Q: What surface of the target does this antibody Fv cover?

A: A mostly helical face of Arabidopsis thaliana Photosystem II repair protein PSB27-H1, where exposed nonpolar side chains lie beside a basic patch.

Q: Here is the target: AEDEEYIKDTSAVISKVRSTLSMQKTDPNVADAVAELREASNSWVAKYRKEKALLGKASFRDIYSALNAVSGHYVSFGPTAPIPAKRKARILEEMETAEKALTRGR

And the starting binder: VH: EVQLVQSGAEVKKPGESLKISCKGSGYTFTKYSIGWVRQMPGKGLEWMGLILPEESFIEYSPSFQGQVTISADKSITTAYLQWSSLKASDTAMYYCARGLGEFSFPLASWGQGTLVTVSS VL: DIVMTQTPLSSPVTLGQPASISCRSSQSLELLPGLYLLSWLQQRPGQPPRLLIYEASKRDSGVPDRFSGSGAGTDFTLKISRVEAEDVGVYYCMQDFKAPQTFGGGTKVEIK

Predicted complex (target, then binder):
Amino acid sequence: AEDEEYIKDTSAVISKVRSTLSMQKTDPNVADAVAELREASNSWVAKYRKEKALLGKASFRDIYSALNAVSGHYVSFGPTAPIPAKRKARILEEMETAEKALTRGR
Amino acid sequence: EVQLVQSGAEVKKPGESLKISCKGSGYTFTKYSIGWVRQMPGKGLEWMGLILPEESFIEYSPSFQGQVTISADKSITTAYLQWSSLKASDTAMYYCARGLGEFSFPLASWGQGTLVTVSS
Amino acid sequence: DIVMTQTPLSSPVTLGQPASISCRSSQSLELLPGLYLLSWLQQRPGQPPRLLIYEASKRDSGVPDRFSGSGAGTDFTLKISRVEAEDVGVYYCMQDFKAPQTFGGGTKVEIK
């Protein structure tokens, strides 16, 4: 089925990644935003990782990959360590591809 | 096809400088981290640090911060490990290794090693 | 720093019999639910290390299926179902969860 909940939850995570990664390096709220993204990432993965119907979807694979990369960076180097610019661009491109797949039921 | 080819063995005296190299091929050099690992004679493995060449993003282990310099030259797909003043305790095998994927850091492809011997 | 503790230090094994190596971390290696950033390396005598297992349980390409990894949280195990002569060497666990990345002390597998 068109899983309206999956589309809604995934769109929300995509938005959170974009807003967090777009913050100015001097924004005093960066650490809080990273913590919120961490919680949202964990919630999304916990909810969907066991859904067999999703394992074949490009949207799931691309979002999971992006969340892995983002969470990995901040856990490894701390919430105030910026993701290197070209790496960030590739993560955001992957999110855009996932969003397009999501809107097509893929 | 991924290959990391390291520079040859070195015999040095304390106080001398040294720069050893790790040339990558068979992949897009700038998209993957390169890590350096020390193995002292008869001992285990010690992570020294890594570099992401695309951004010159460098992270050192606290044990090696200020003791070595990690760098890369993207134009020749080569990473470097460098000492300004070698000590006898720097005698070891040094490996470079590349991460498994673009966004992960498991050390998946390894160079052959560079033996550095520092003795008076 | 995350401390990685391996047991045993040495594992002499009869050819064709199983071997089991334990690795414990000083804190959880869970990056995302169900994802553990723990790897296993093999170093044969005179050779560089070789990746066997990543993400606790995934075999790297070309690694024989007699090697398997398991575990979660802070406790991980590498198993070799039937030890062959080519499996002699030192095995290391490694965490890539938090910098600085750290290794276990190693487990020497040898034929008795």

How are the designs judged?

A: All structures and binding effects are computed with a model, not measured. Numbering is sequential along each chain; binder residues carry VH or VL, and the rest are the target's.

Q: With the start as the current lead, what does VH Phe103Asp + VL Glu55His do?

A: Predicted binding is greatly reduced, with no reliable pose. VH Phe103, in CDR-H3, rests against Ala69, Arg87 and Ile91, while VL Glu55 has no steady contact. A charge may suit that partly nonpolar site poorly, but neither mutation is isolated.

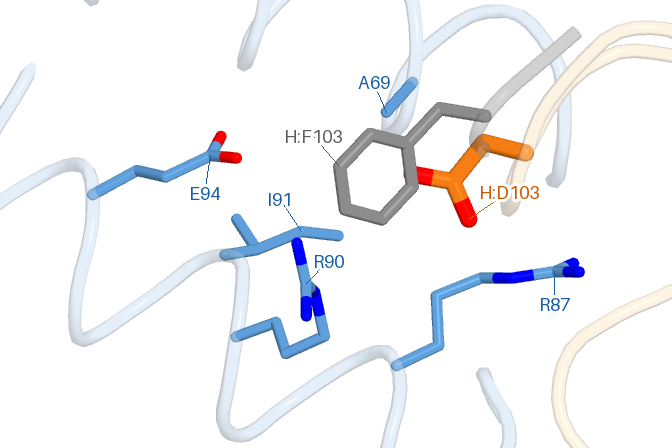
VH Phe103Asp near Ala69, Arg87 and Ile91, with the old side chain gray, the new orange and target residues blue. Dashes in these pictures mark polar contacts in a single prediction; the text follows the consensus of the predictions, so the two can differ.

Q: And VH Glu55Gln + VL Gly34Tyr?

A: This is expected to be a much weaker binder, and its placement is uncertain. VH Glu55, in CDR-H2, lies along Pro84, Ala85 and Lys86, hydrogen-bonding to the Lys86 backbone; VL Gly34 only grazes Arg49. Lost charge or added bulk could be responsible.

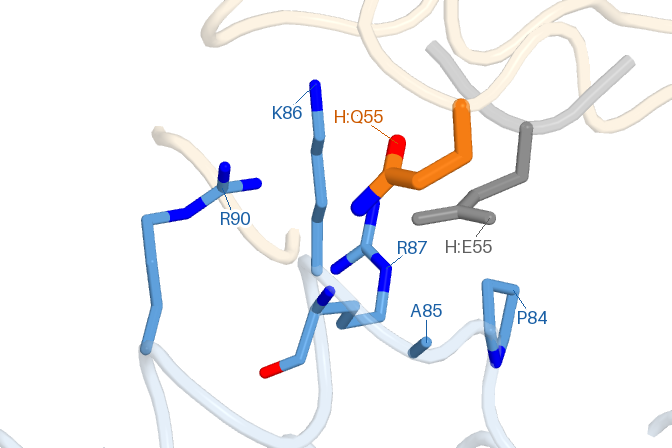
VH Glu55Gln beside Pro84, Ala85 and Lys86.

Q: What about VH Glu55Asp + VH Phe103Tyr?

A: Predicted binding is reduced. The tyrosine adds a hydrogen bond to Glu94, and the aspartate bonds to the Lys86 and Arg87 backbone but leaves Ala85. VH Glu102 loses its Arg90 salt bridge and nears the like-charged Glu94, which may outweigh the gains.

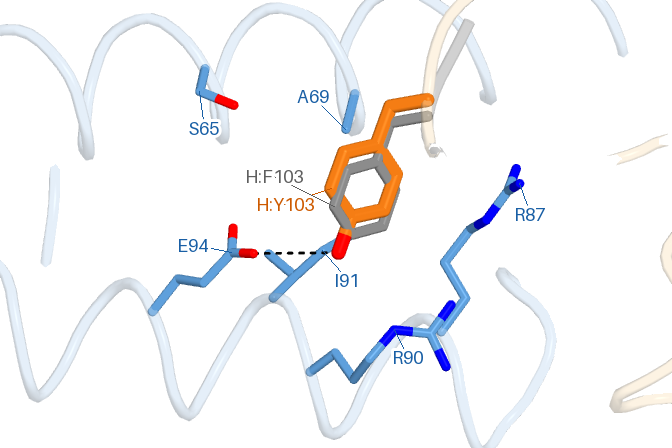
VH Phe103Tyr among Ala69, Arg87, Ile91 and Glu94.

Q: How does VH Glu59Val + VL Leu31Glu fare?

A: Predicted binding is sharply reduced, leaving no dependable pose. VH Glu59 normally touches Phe77, and VL Leu31 covers Ser71, Gly72 and Val75. Burying a carboxylate on that uncharged stretch is plausibly costly, though either mutation could contribute.

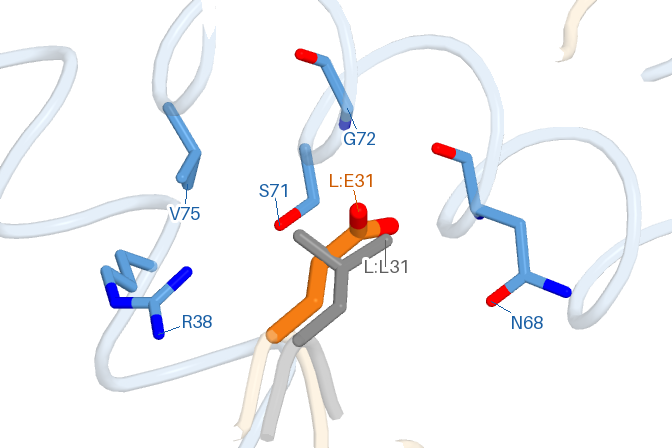
VL Leu31Glu near Ser71, Gly72 and Val75.

Q: And VH Glu55Asn + VL Phe97Leu?

A: A much weaker binder is expected. Asparagine still bonds to Lys86 but leaves Pro84 and Ala85, and neighbouring VH Glu54 loses its Arg90 salt bridge. The leucine, in CDR-L3, keeps Val75 but drops a backbone hydrogen bond to Ser76.

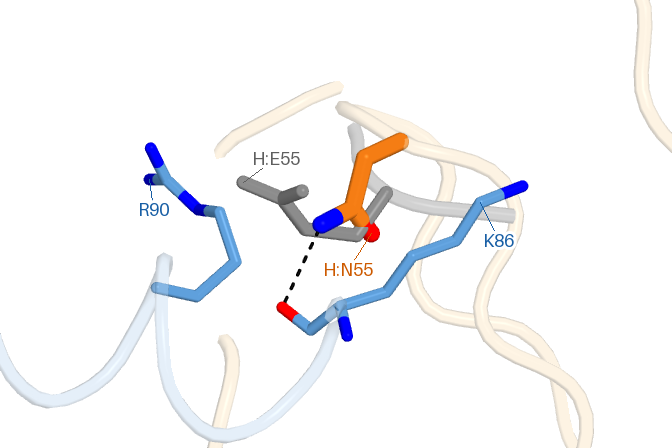
VH Glu55Asn near Lys86 and Arg90, with the old binder laid onto the new pose.

Q: What does VH Leu52Met do?

A: Predicted binding is essentially unchanged. This CDR-H2 side chain keeps Pro84 and Arg87 and now reaches Phe77, but VH Glu55 lets go of Lys86, perhaps cancelling the gain.

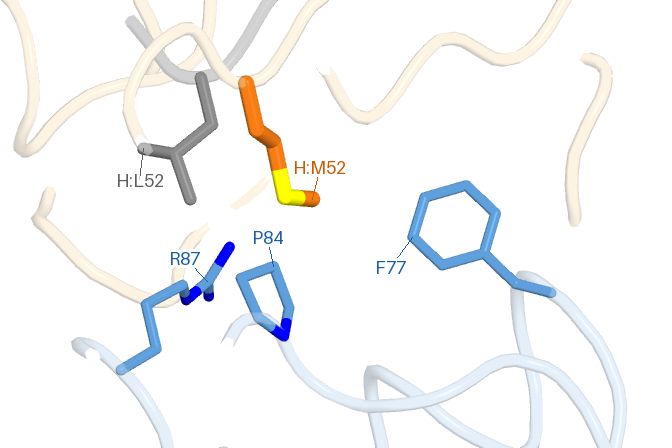
VH Leu52Met with Phe77, Pro84 and Arg87.

Q: How about VH Glu55Asp + VL Ala99Met?

A: It is expected to be a weaker binder. Methionine preserves the backbone hydrogen bond with Ser76 and adds packing there, but the shorter aspartate loses Ala85, and the salt bridge from VH Glu54 to Arg90 disappears.

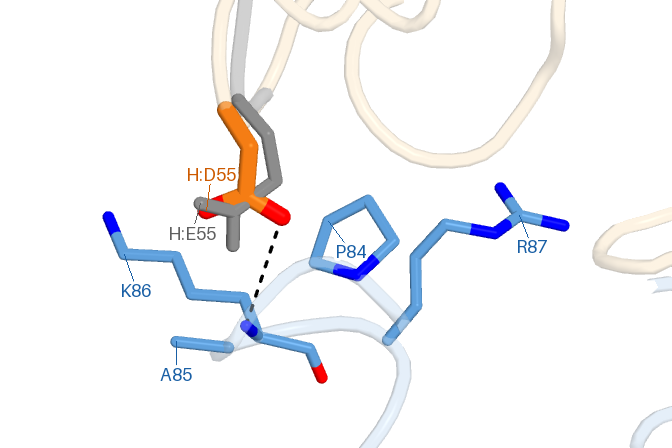
VH Glu55Asp beside Pro84, Ala85 and Lys86.

Q: And VL Phe97Tyr?

A: Predicted binding stays about the same. Either ring sits against Val75, and losing the backbone hydrogen bond to Ser76 seems to matter little.

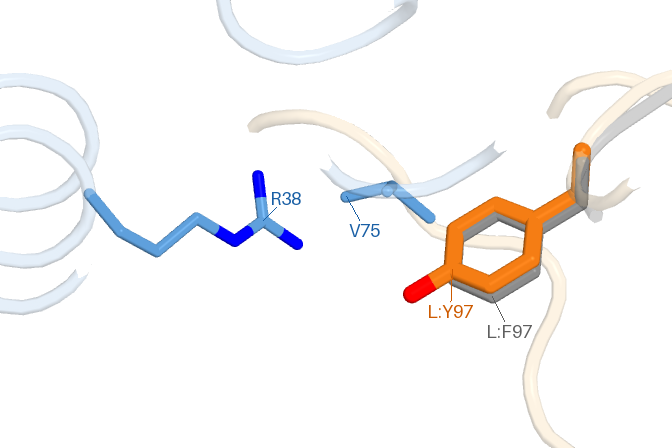
VL Phe97Tyr near Arg38 and Val75.

Q: What happens with VH Phe57Met?

A: Predicted binding is greatly reduced, although methionine touches the same His73, Phe77 and Pro84. VH Glu54 loses its Arg90 salt bridge and VH Glu55 its hold on Lys86, suggesting that the rigid ring helps position CDR-H2.

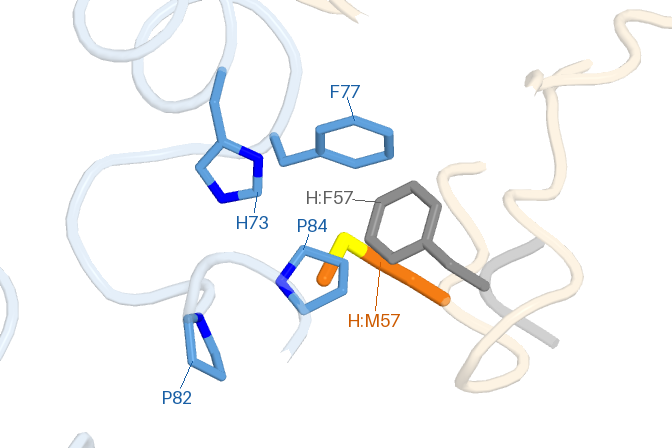
VH Phe57Met among His73, Phe77 and Pro84.

Q: And VH Lys31Thr?

A: Expect a weaker binder. The CDR-H1 lysine only brushes Arg90, while threonine gains a hydrogen bond from its backbone to Arg87, and VL Leu32 trades Tyr64 for Leu67. These contacts don't clearly explain the decline.

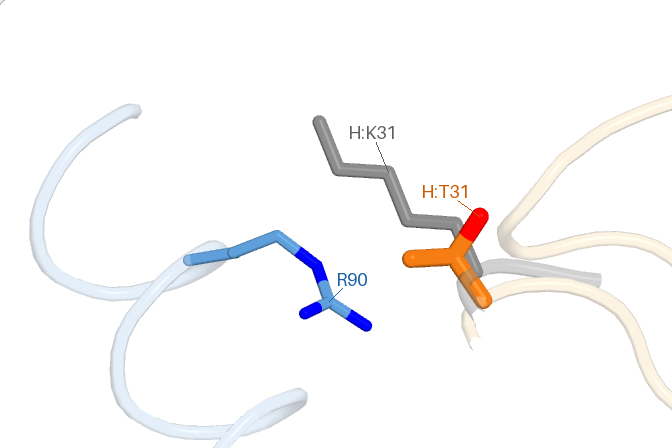
VH Lys31Thr near Arg90.

Q: What about VH Glu54Tyr + VH Glu55Asn?

A: Predicted binding is heavily reduced, and no pose is trustworthy. These acids face Lys86 and Arg90, so replacing both probably spoils the charge match with the basic patch.

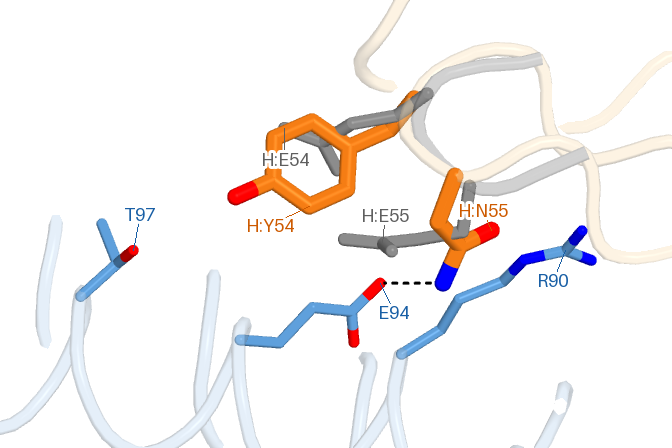
VH Glu54Tyr + VH Glu55Asn near Arg90, Glu94 and Thr97, with the old binder laid onto the new pose.

Q: And VH Glu55Asp alone?

A: It is expected to be a far weaker binder, with no settled pose. The charge is retained, so glutamate's reach toward the Lys86 backbone seems important. Why the paired designs containing this mutation suffer less is unclear.

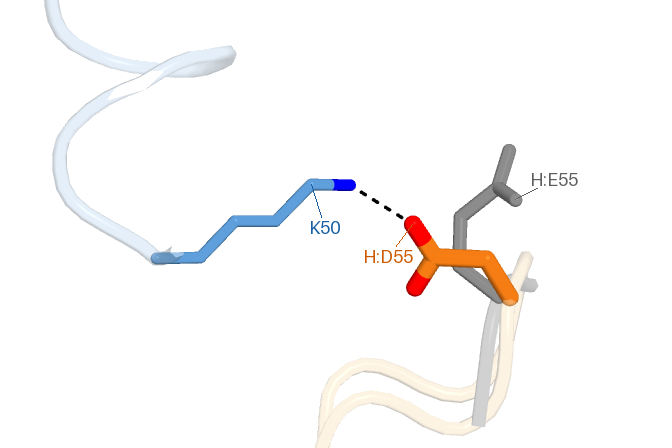
VH Glu55Asp near Lys50, with the old binder laid onto the new pose.

Q: How does VH Phe103Tyr + VL Phe97Leu fare?

A: Predicted binding is slightly improved, making this the current lead. Tyrosine keeps Ala69 and Arg87 but not Ile91; leucine keeps Val75 but not the Ser76 bond. The contacts offer no evident reason for the gain, and both mutations carry forward.

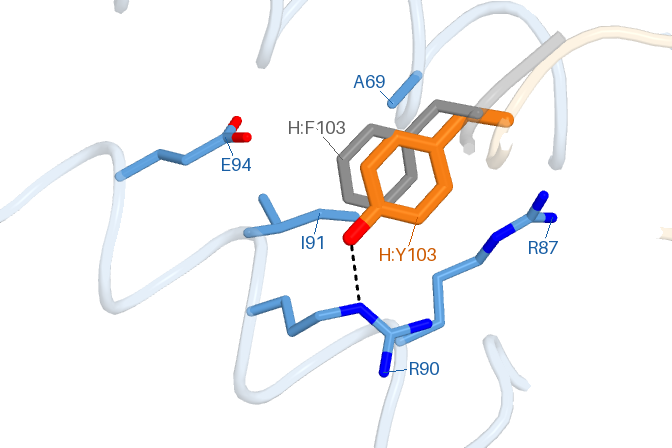
VH Phe103Tyr near Ala69, Arg87 and Ile91.

Q: What about reverting with VH Tyr103Phe?

A: Predicted binding is about unchanged, so tyrosine stays. Phenylalanine regains Ile91, while VH Glu54 switches its salt bridge from Arg90 to Lys86. The hydroxyl appears dispensable.

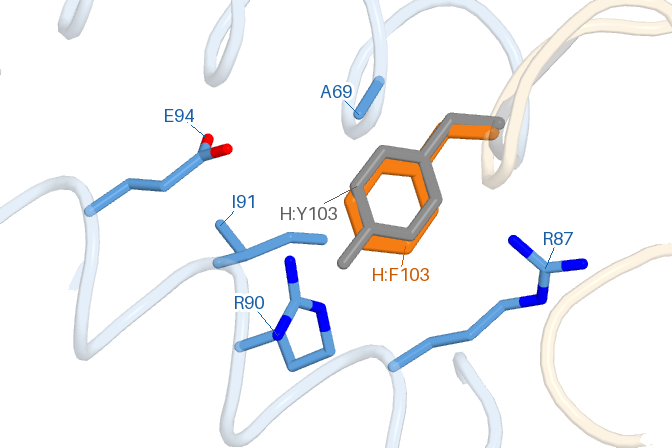
VH Tyr103Phe near Ala69, Arg87 and Ile91.

Q: And VH Lys31Arg?

A: This is expected to be a stronger binder and becomes the current lead. Where lysine hardly reaches Arg90, arginine lies against it, and its backbone hydrogen-bonds to Arg87. Flat guanidinium groups can stack despite their like charges, which may explain the benefit.

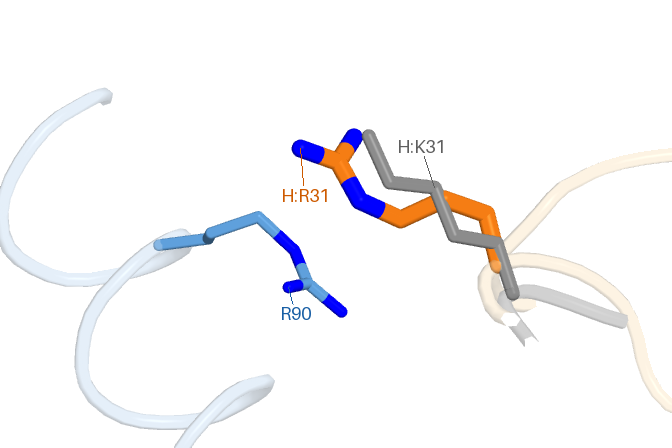
VH Lys31Arg beside Arg90.

Q: What does VL Leu97Tyr do?

A: It leaves predicted binding much the same, and leucine is kept. Both touch Val75, as phenylalanine does, so this position seems tolerant of different large side chains.

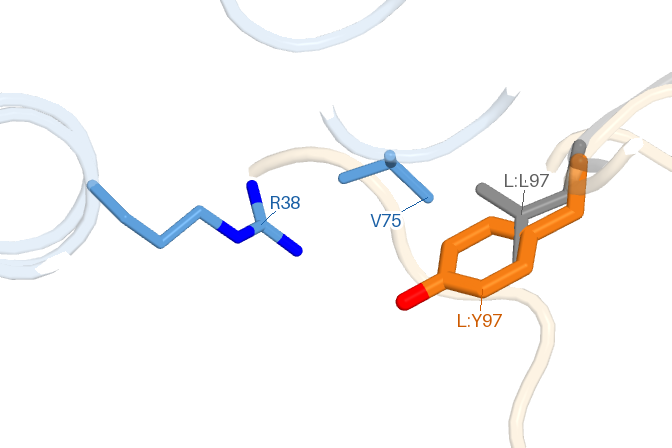
VL Leu97Tyr near Arg38 and Val75.

Q: And VH Leu52Met on the current lead?

A: Predicted binding is slightly improved, and the mutation carries forward. Methionine keeps Arg87 and again adds Phe77. This time VH Glu55 retains Lys86 and gains packing and a hydrogen bond at the Ala85 backbone, which may be why the outcome differs.

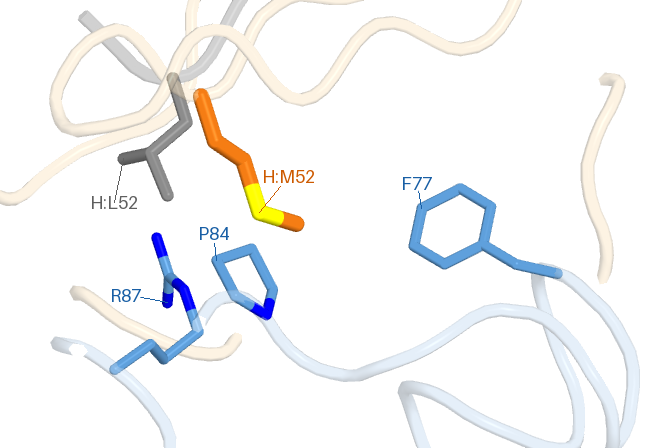
VH Leu52Met with Phe77, Pro84 and Arg87.

Q: How about VH Glu55Phe?

A: Predicted binding is greatly reduced. The ring touches Pro84, Lys86 and Arg87 but cannot make glutamate's hydrogen bonds to the target backbone. Nearby, VH Leu50 and VH Met52 lose Phe77, and VH Phe57 loses His73.

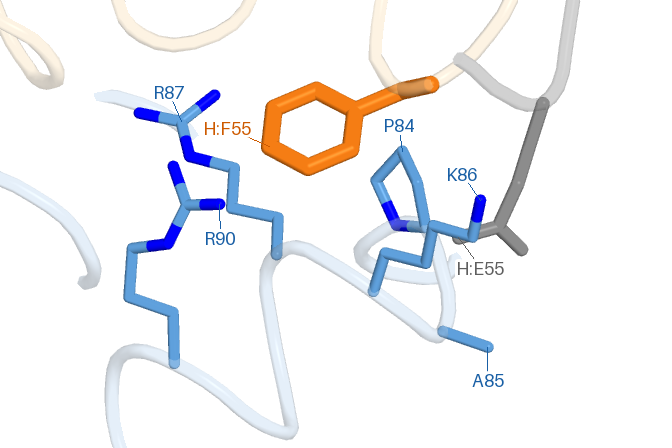
VH Glu55Phe beside Pro84, Lys86 and Arg87.

Q: Which design comes out best overall?

A: VH Lys31Arg + VH Leu52Met + VH Phe103Tyr + VL Phe97Leu, expected to be a much stronger binder than the start. Its sequence is: VH: EVQLVQSGAEVKKPGESLKISCKGSGYTFTRYSIGWVRQMPGKGLEWMGLIMPEESFIEYSPSFQGQVTISADKSITTAYLQWSSLKASDTAMYYCARGLGEYSFPLASWGQGTLVTVSS VL: DIVMTQTPLSSPVTLGQPASISCRSSQSLELLPGLYLLSWLQQRPGQPPRLLIYEASKRDSGVPDRFSGSGAGTDFTLKISRVEAEDVGVYYCMQDLKAPQTFGGGTKVEIK

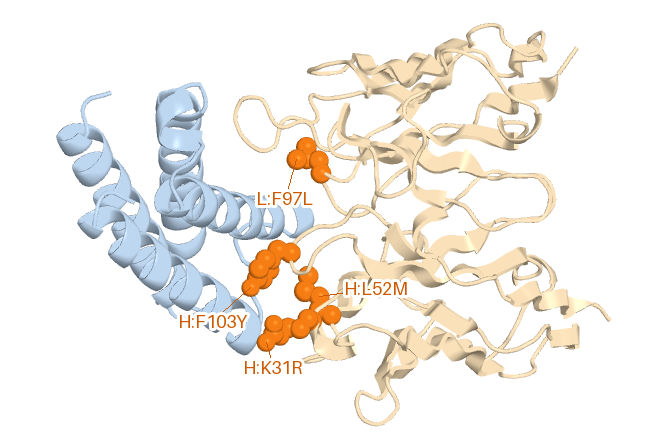
The whole final complex, with the target pale blue, the binder pale orange and side chains that differ from the start as orange spheres.

Q: So what does this target want from a binder?

A: At the basic patch, the predictions favor glutamate at VH 55, reaching the backbone of Ala85 and Lys86, with VH Glu54 pairing with Arg90 and arginine at VH 31 lying against it. Around Phe77 they favor phenylalanine at VH 57 and, slightly and depending on context, methionine at VH 52. VH 103 suits phenylalanine or tyrosine against Ala69 and Arg87. VL Leu31, VL Leu32 and VL Pro33 supply nonpolar cover for the helices, while VL 97 accepts leucine or a ring against Val75.

The predictions disfavor replacing VH Glu55, even with aspartate, as well as methionine at VH 57 and threonine at VH 31. Acids at VH 103 or VL 31 also look best avoided, though that evidence comes only from paired mutations.